A binder for this site on 6-carboxy-5,6,7,8-tetrahydropterin synthase faces a mixed surface of strands and loops, with histidines, acids and an asparagine among tyrosines and small greasy side chains. Polar groups here have to give up water to meet a partner, so the chemical problem is to cover the surface while keeping them satisfied.

The target sequence: MSTTKSGVYELVQTVRFESARRLPRTPPSHPCHNVYGLAFYLDIHVEGRLDPATGWVFDFAEIDRAMKPLRDRIDHHYLNDIEGLDNPTSEVLVTWIWDHLKPALPGLTQLILKENDVSRVIYRG

The starting binder, a nanobody: QVQLVESGGGLVQPGGSLRLSCVASGFTFSESYMNWFRQAPGKEREFVAGVRPGGGSTYYADSVKGRFTVSRDDAKNTVYLQMNSLKPEDTGVYYCKRDDPETGDSLWGQGTQVTVSS

Computed backbone of the complex, before any changes:
């Protein structure tokens, strides 16, 4: 039997969505107290070992397939109408995504949610 | 004078269509978020649809997505709501709202009545 290196790999897929939201717990004078729209970039990290039959950990399309129902629910939607997202800060949103995504992706290790180029929320469960 | 004036409401049968307009004056329209809300009798105003500054992306409440289309014409300082496949649940007063993303200032129109009944 040939010796196969047993490495642990982390696959990262980025998905983009745009949503409207308001942050109702901010003061009424805060701009985020009103409804606004923004683009989010979500990095999805999945850990696994190399499959010796294929030479990959798994097909990246599996990440997209698992994410698709969630993305369909939030992309071009108003987040505050969604159960569990009545106060949809980035921290609440990334936690909500984790909770819905983890059952479909048991190897999920990390989510990074970005609202802009300079700030991000990292959640590891 | 800063104001929003909605028009295009009326009585329509279920399955019908209406197009609402909201004409704005007295502020920099192209830099504002423009949103539609509605209010049924005895209920709170609820978000319906919105469009970000510059006419980029649009957003919809779950109850109207696929049936309603929001758009803006910055040259005419106007935001539109095309309402198709109307249901009795869509009955209410429809309000146009302008939000300034920098200052947090907001402005409501006076509303236009939409009634969907047989």
């Amino acid at each position: 039997m040939s010796t196969t290196k047993s490495g642990v790999y982390e696959l990262v897929q980025t998905v983009r969505f745009e949503s409207a939201r308001r942050l109702p717990r901010t003061p009424p004078s805060h701009p985020c107290h009103n409804v606004y729209g923004l683009a989010f970039y979500l990095d999805i990290h999945v850990e696994g070992r190399l499959d010796p039959a294929t030479g990959w950990v798994f097909d990246f399309a599996e990440i997209d397939r698992a994410m698709k129902p969630l993305r369909d629910r939030i992309d071009h939607h108003y987040l505050n109408d969604i159960e569990g997202l009545d106060n949809p800060t980035s921290e609440v949103l990334v936690t909500w995504i984790w909770d819905h995504l983890k059952p479909a992706l048991p190897g999920l290790t990390q989510l990074i949610l970005k609202e802009n180029d300079v700030s991000r929320v990292i959640y590891r469960g | 004078q800063v104001q929003l004036v909605e028009s295009g409401g009326g009585l329509v049968q279920p399955g019908g269509s209406l197009r609402l307009s909201c004409v704005a004056s007295g502020f920099t329209f192209s830099e504002s978020y423009m949103n539609w809300f509605r209010q049924a009798p005895g209920k709170e105003r609820e978000f319906v649809a919105g469009v970000r500054p510059g006419g980029g992306s649009t957003y919809y409440a779950d109850s109207v997505k696929g049936r309603f289309t929001v758009s803006r014409d910055d040259a005419k300082n106007t935001v539109y709501l095309q309402m198709n496949s109307l249901k009795p649940e869509d009955t209410g007063v429809y309000y146009c709202k302008r939000d300034d993303p920098e200052t947090g200032d907001s402005l409501w129109g006076q509303g236009t009545q939409v009634t969907v009944s047989s």

Residues are numbered sequentially along each chain, not by an antibody scheme. All structures and binding effects here are computed, and none has been measured. Edits are always to the binder, and each trial is compared with the parent sequence, the best design so far.

Trial 1. Is the binder better or worse after Y33→L, N35→T and Y59→V?

Result: It is predicted to bind far worse, with no reliable pose. In the parent, Y33 in CDR1 rests on the target's Y36 and hydrogen-bonds to its G37 backbone, while N35 grazes the target's V35. Y59 in CDR2 covers the target's E18, S19, A20, G37 and H76. Losing both rings may be costly, but the edits cannot be judged separately.

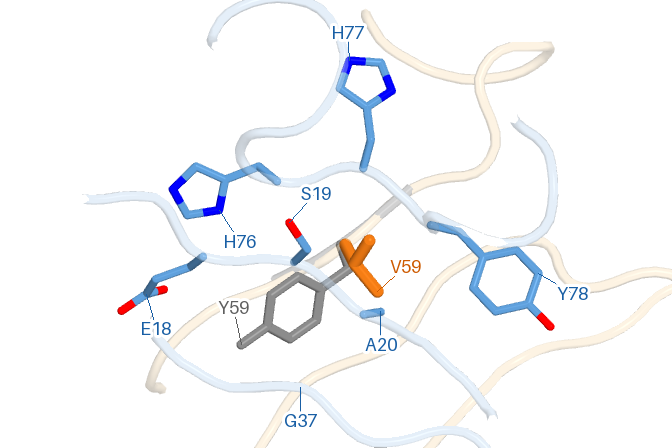
Y59→V laid onto the parent's pose, with the old side chain gray, the new one orange, and target residues including E18, A20 and H76 blue. Dashes in these pictures mark polar contacts in a single prediction; only those that persist from model to model count as bonds in the text.

Trial 2. Does the G104→Q variant gain or lose affinity?

Result: It loses predicted affinity, and its pose is uncertain. G104 in CDR3 hydrogen-bonds through its backbone to the target's N34. Glycine allows backbone shapes that other residues resist, which this contact may require.

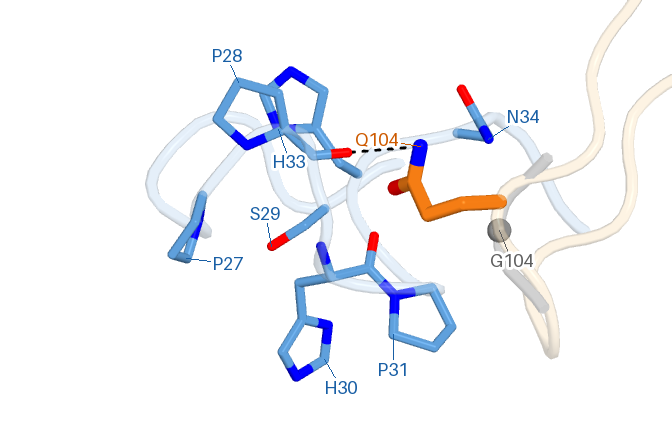
G104→Q near the target's P31, H33 and N34.

Trial 3. Is the N35→Y variant expected to keep, gain or lose binding?

Result: It is likely to lose a great deal. The binder's N35 only brushes the target's V35, yet tyrosine leaves no dependable pose. There may be too little room for a ring.

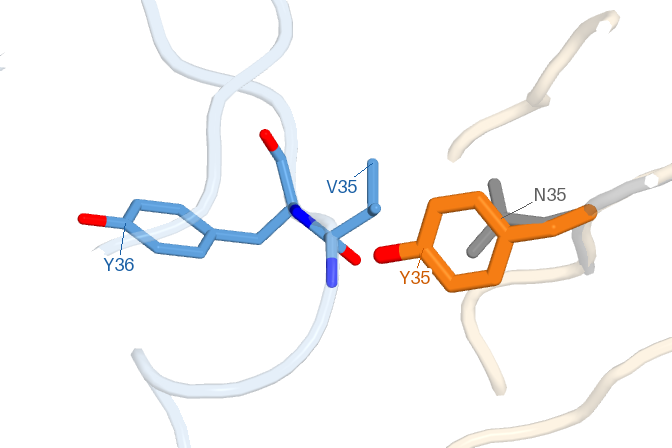
N35→Y laid onto the parent's pose, by the target's V35 and Y36.

Trial 4. How does binding shift, if at all, with Y33→N?

Result: Predicted binding shifts sharply downward, and the pose becomes unclear. Asparagine is much shorter than tyrosine and probably cannot make the same hydrogen bond to the target's G37 backbone, which this parent may depend on.

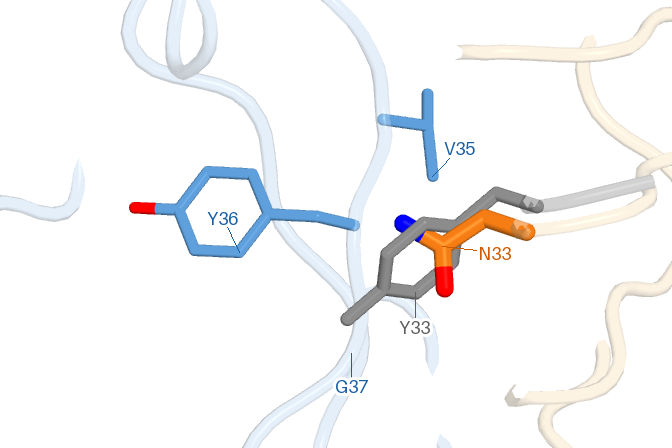
Y33→N near the target's V35, Y36 and G37.

Trial 5. Do K97→R, G104→R and S106→Y together help or hurt?

Result: They hurt predicted binding badly, leaving no trustworthy pose. All three CDR3 positions face the target's N34: K97 and G104 hydrogen-bond to it, and S106 skims it. Larger side chains could crowd that spot, though no single edit can be blamed.

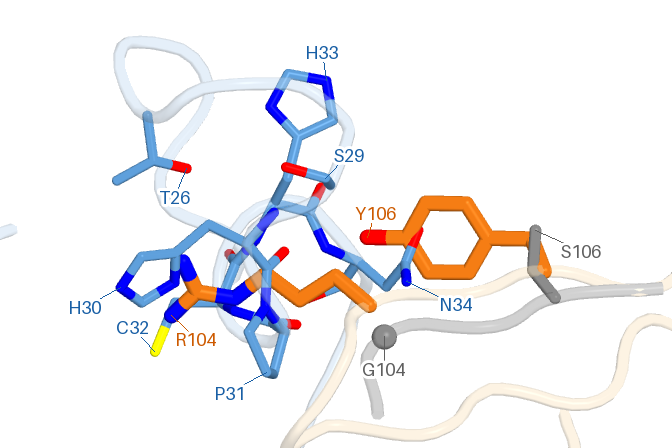
G104→R and S106→Y laid onto the parent's pose, by the target's P31, H33 and N34.

Trial 6. Would Y33→F, R52→D and P101→T tighten or loosen the grip?

Result: They are predicted to loosen it greatly, and no clear pose emerges. Phenylalanine lacks the hydroxyl with which Y33 can bond to the target's G37. R52 in CDR2 lightly touches the target's E18 and G37 to A39, so aspartate could put one acid near another. P101 in CDR3 just reaches the target's P31. Any of these edits might contribute.

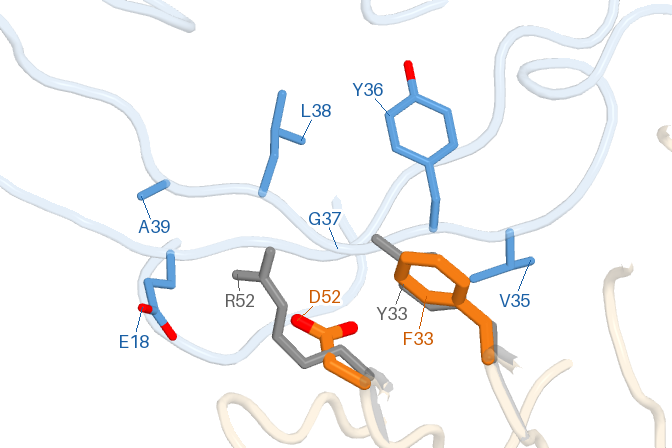
Y33→F and R52→D laid onto the parent's pose, by the target's E18, Y36 and G37.

Trial 7. Is the binder better or worse after D99→N?

Result: It is predicted to be far worse, without a settled pose. D99 in CDR3 lies against the target's N34. Asparagine keeps the size but drops the charge, which may help shape the binder's loop; the contact alone does not explain the loss.

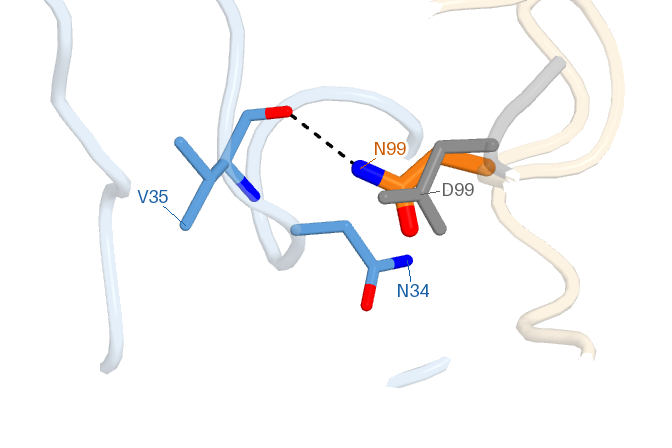
D99→N beside the target's N34 and V35.

Trial 8. Does the R52→N variant gain or lose affinity?

Result: It gains predicted affinity and becomes the parent sequence. Where arginine made only glancing contact, N52 sits against the target's G37 and hydrogen-bonds to its backbone. A short amide seems well suited to a strand left accessible by glycine. Meanwhile, the binder's Y33 gives up its own bond to G37.

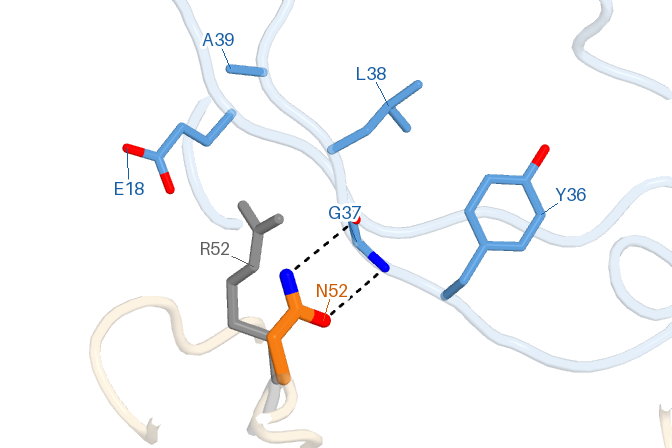
R52→N near the target's E18, G37 and L38.

Trial 9. Is the Y59→F variant expected to keep, gain or lose binding?

Result: It is likely to gain, and F59 is carried forward. The ring still covers the target's E18, S19, A20, G37 and H76. Unchanged contacts do not explain the gain, but the hydroxyl had no evident partner on the target, so removing it may spare the cost of burying a polar group.

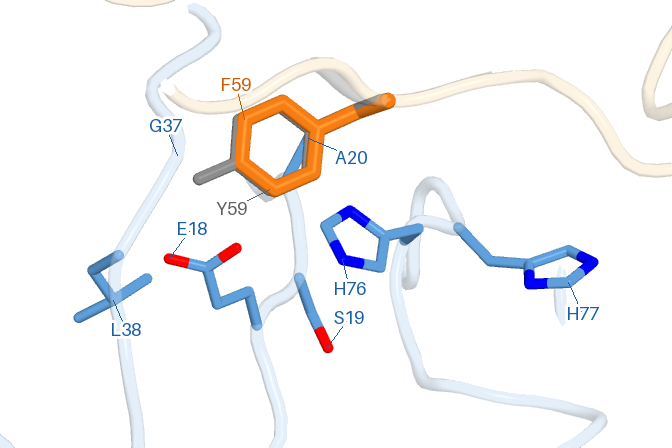
Y59→F against the target's E18, S19, A20, G37 and H76.

Trial 10. How does binding shift, if at all, with S57→R?

Result: It shifts far downward in the prediction. S57 in CDR2 hydrogen-bonds to the target's E18. Arginine packs against E18 and forms a salt bridge with it, but also comes close to the target's R16. Repulsion between the positive charges may outweigh the new pairing.

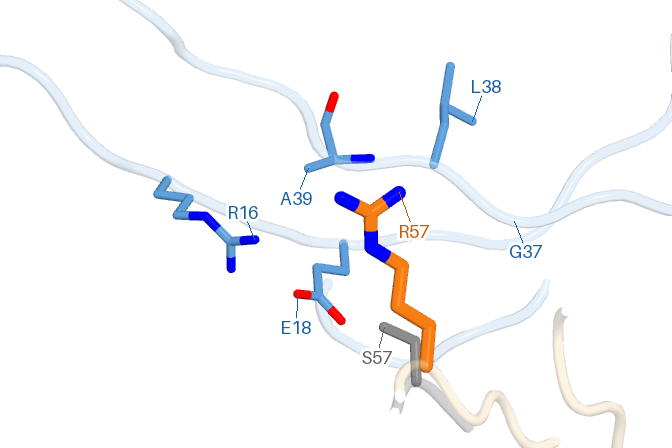
S57→R near the target's R16 and E18.

Trial 11. Does N52→F help or hurt?

Result: It hurts predicted binding severely, and the binder adopts a different pose. The hydrogen bond from N52 to the target's G37 is gone. F52 instead lies on the target's E18, S19, A20 and H76, the patch that F59 occupies in the parent, suggesting that a ring does not fit the original spot.

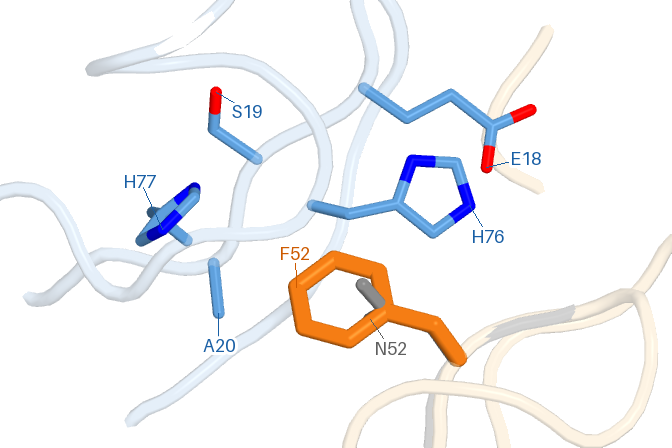
N52→F by the target's E18, S19, A20 and H76, with the old binder laid onto the new pose.

Trial 12. Would N35→D, F59→S and G104→D tighten or loosen the grip?

Result: They are expected to loosen it drastically, with no credible pose. In this parent, the binder's N35 packs against the target's V35 and hydrogen-bonds to its backbone, and aspartate is a poor substitute as a donor. Serine removes the ring at 59, and D104 replaces the flexible glycine beside the target's N34. Their separate costs are unknown.

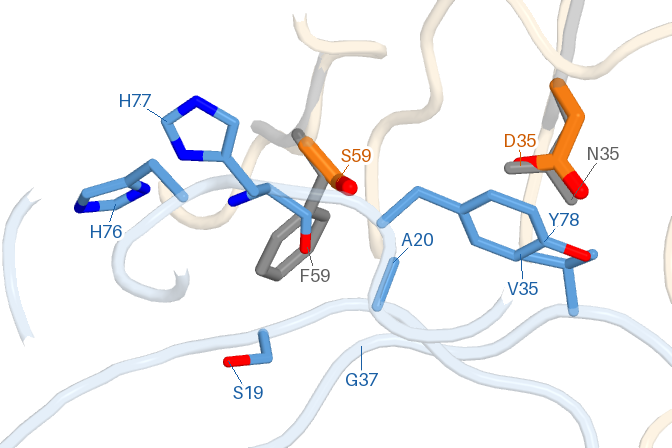
F59→S and N35→D laid onto the parent's pose, by the target's A20, V35 and H76.

Trial 13. Is the binder better or worse after F59→R?

Result: It is predicted to bind far worse, and its placement is unreliable. A flexible, charged side chain probably cannot replace the flat ring lying across the target's E18 to A20, G37 and H76, even with an acid nearby.

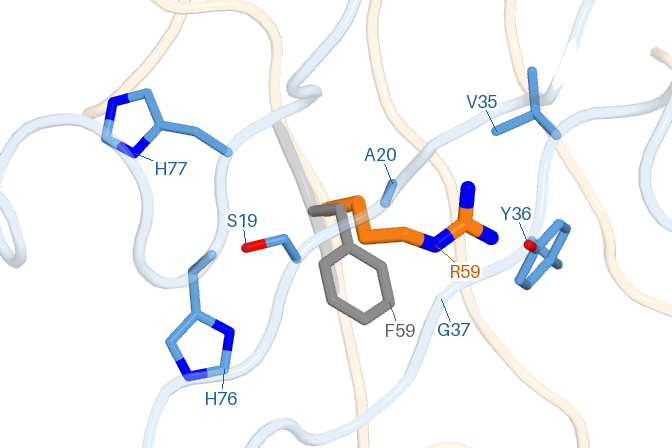
F59→R laid onto the parent's pose, by the target's S19, A20, G37 and H76.

Trial 14. Does the variant with Y33→N, G55→S and E102→I gain or lose affinity?

Result: It gains predicted affinity, and all three edits enter the parent sequence. N33 still packs on the target's Y36. Position 55 in CDR2 has no lasting target contact before or after, and I102 in CDR3, like the glutamate, only grazes the target's P31. In the framework, K65 regains a hydrogen bond to the target's H77, while D62 stops packing on it.

No single edit can take the credit. Y33→N alone was very costly in trial 4, and it may be tolerated now because N52 has taken over the bond to the target's G37.

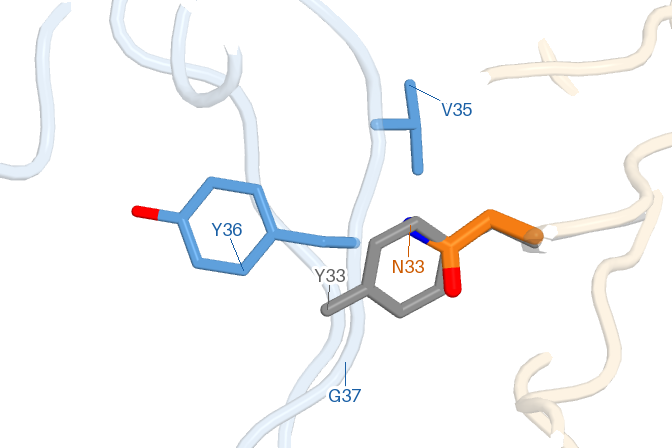
Y33→N beside the target's V35, Y36 and G37.

Trial 15. Is the variant with T58→K, F59→Y and P101→G expected to keep, gain or lose binding?

Result: It is likely to lose a great deal. K58 in CDR2 keeps the backbone hydrogen bond to the target's H76, Y59 covers the same patch as F59, and G101 still brushes the target's P31, so the contacts offer no explanation. F59→Y reverses the gain of trial 9, and glycine may loosen CDR3, but neither effect is isolated here.

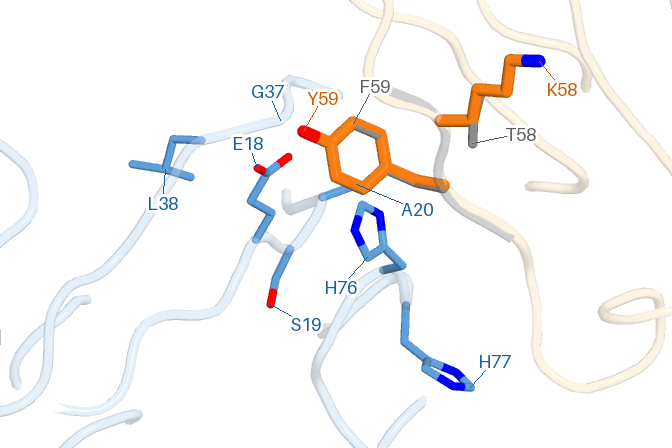
F59→Y and T58→K near the target's E18, A20, H76 and H77.

The best design overall comes from trial 14 and carries Y33→N, R52→N, G55→S, Y59→F and E102→I. It is predicted to bind far better than the start, with a confidently modelled interface.

Its sequence: QVQLVESGGGLVQPGGSLRLSCVASGFTFSESNMNWFRQAPGKEREFVAGVNPGSGSTFYADSVKGRFTVSRDDAKNTVYLQMNSLKPEDTGVYYCKRDDPITGDSLWGQGTQVTVSS

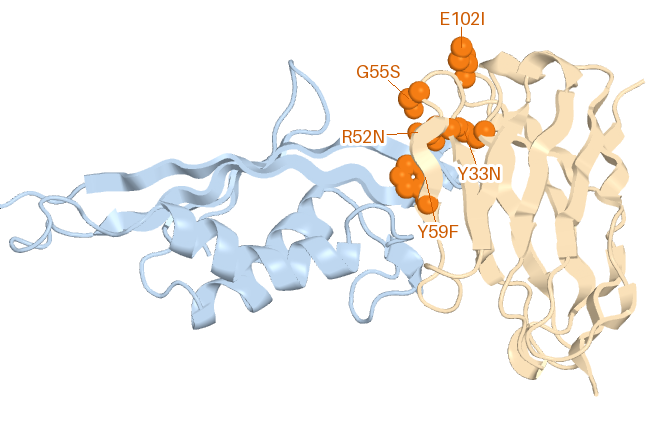
The final complex, with the target pale blue, the binder pale orange and the side chains that differ from the start as orange spheres.

For this target, the predictions favor an aromatic ring without a hydroxyl at binder position 59, surrounded by compact polar residues: N52 bonding to the target's G37 backbone, N35 to its V35 backbone and S57 to its E18. Position 33 rests on the target's Y36, and asparagine serves there in a design that also has N52.

The favored design keeps K97, D99 and G104 around the target's N34. It also holds the target's D75 to Y78 loop through the backbones of T58 and Y60 and through the framework residues F47 and K65.

The predictions argue against rings at binder positions 35 and 52, arginine at 57 or 59, neutralizing D99 and enlarging G104. Above all, they favor small, well-placed hydrogen-bonding groups over added bulk or positive charge.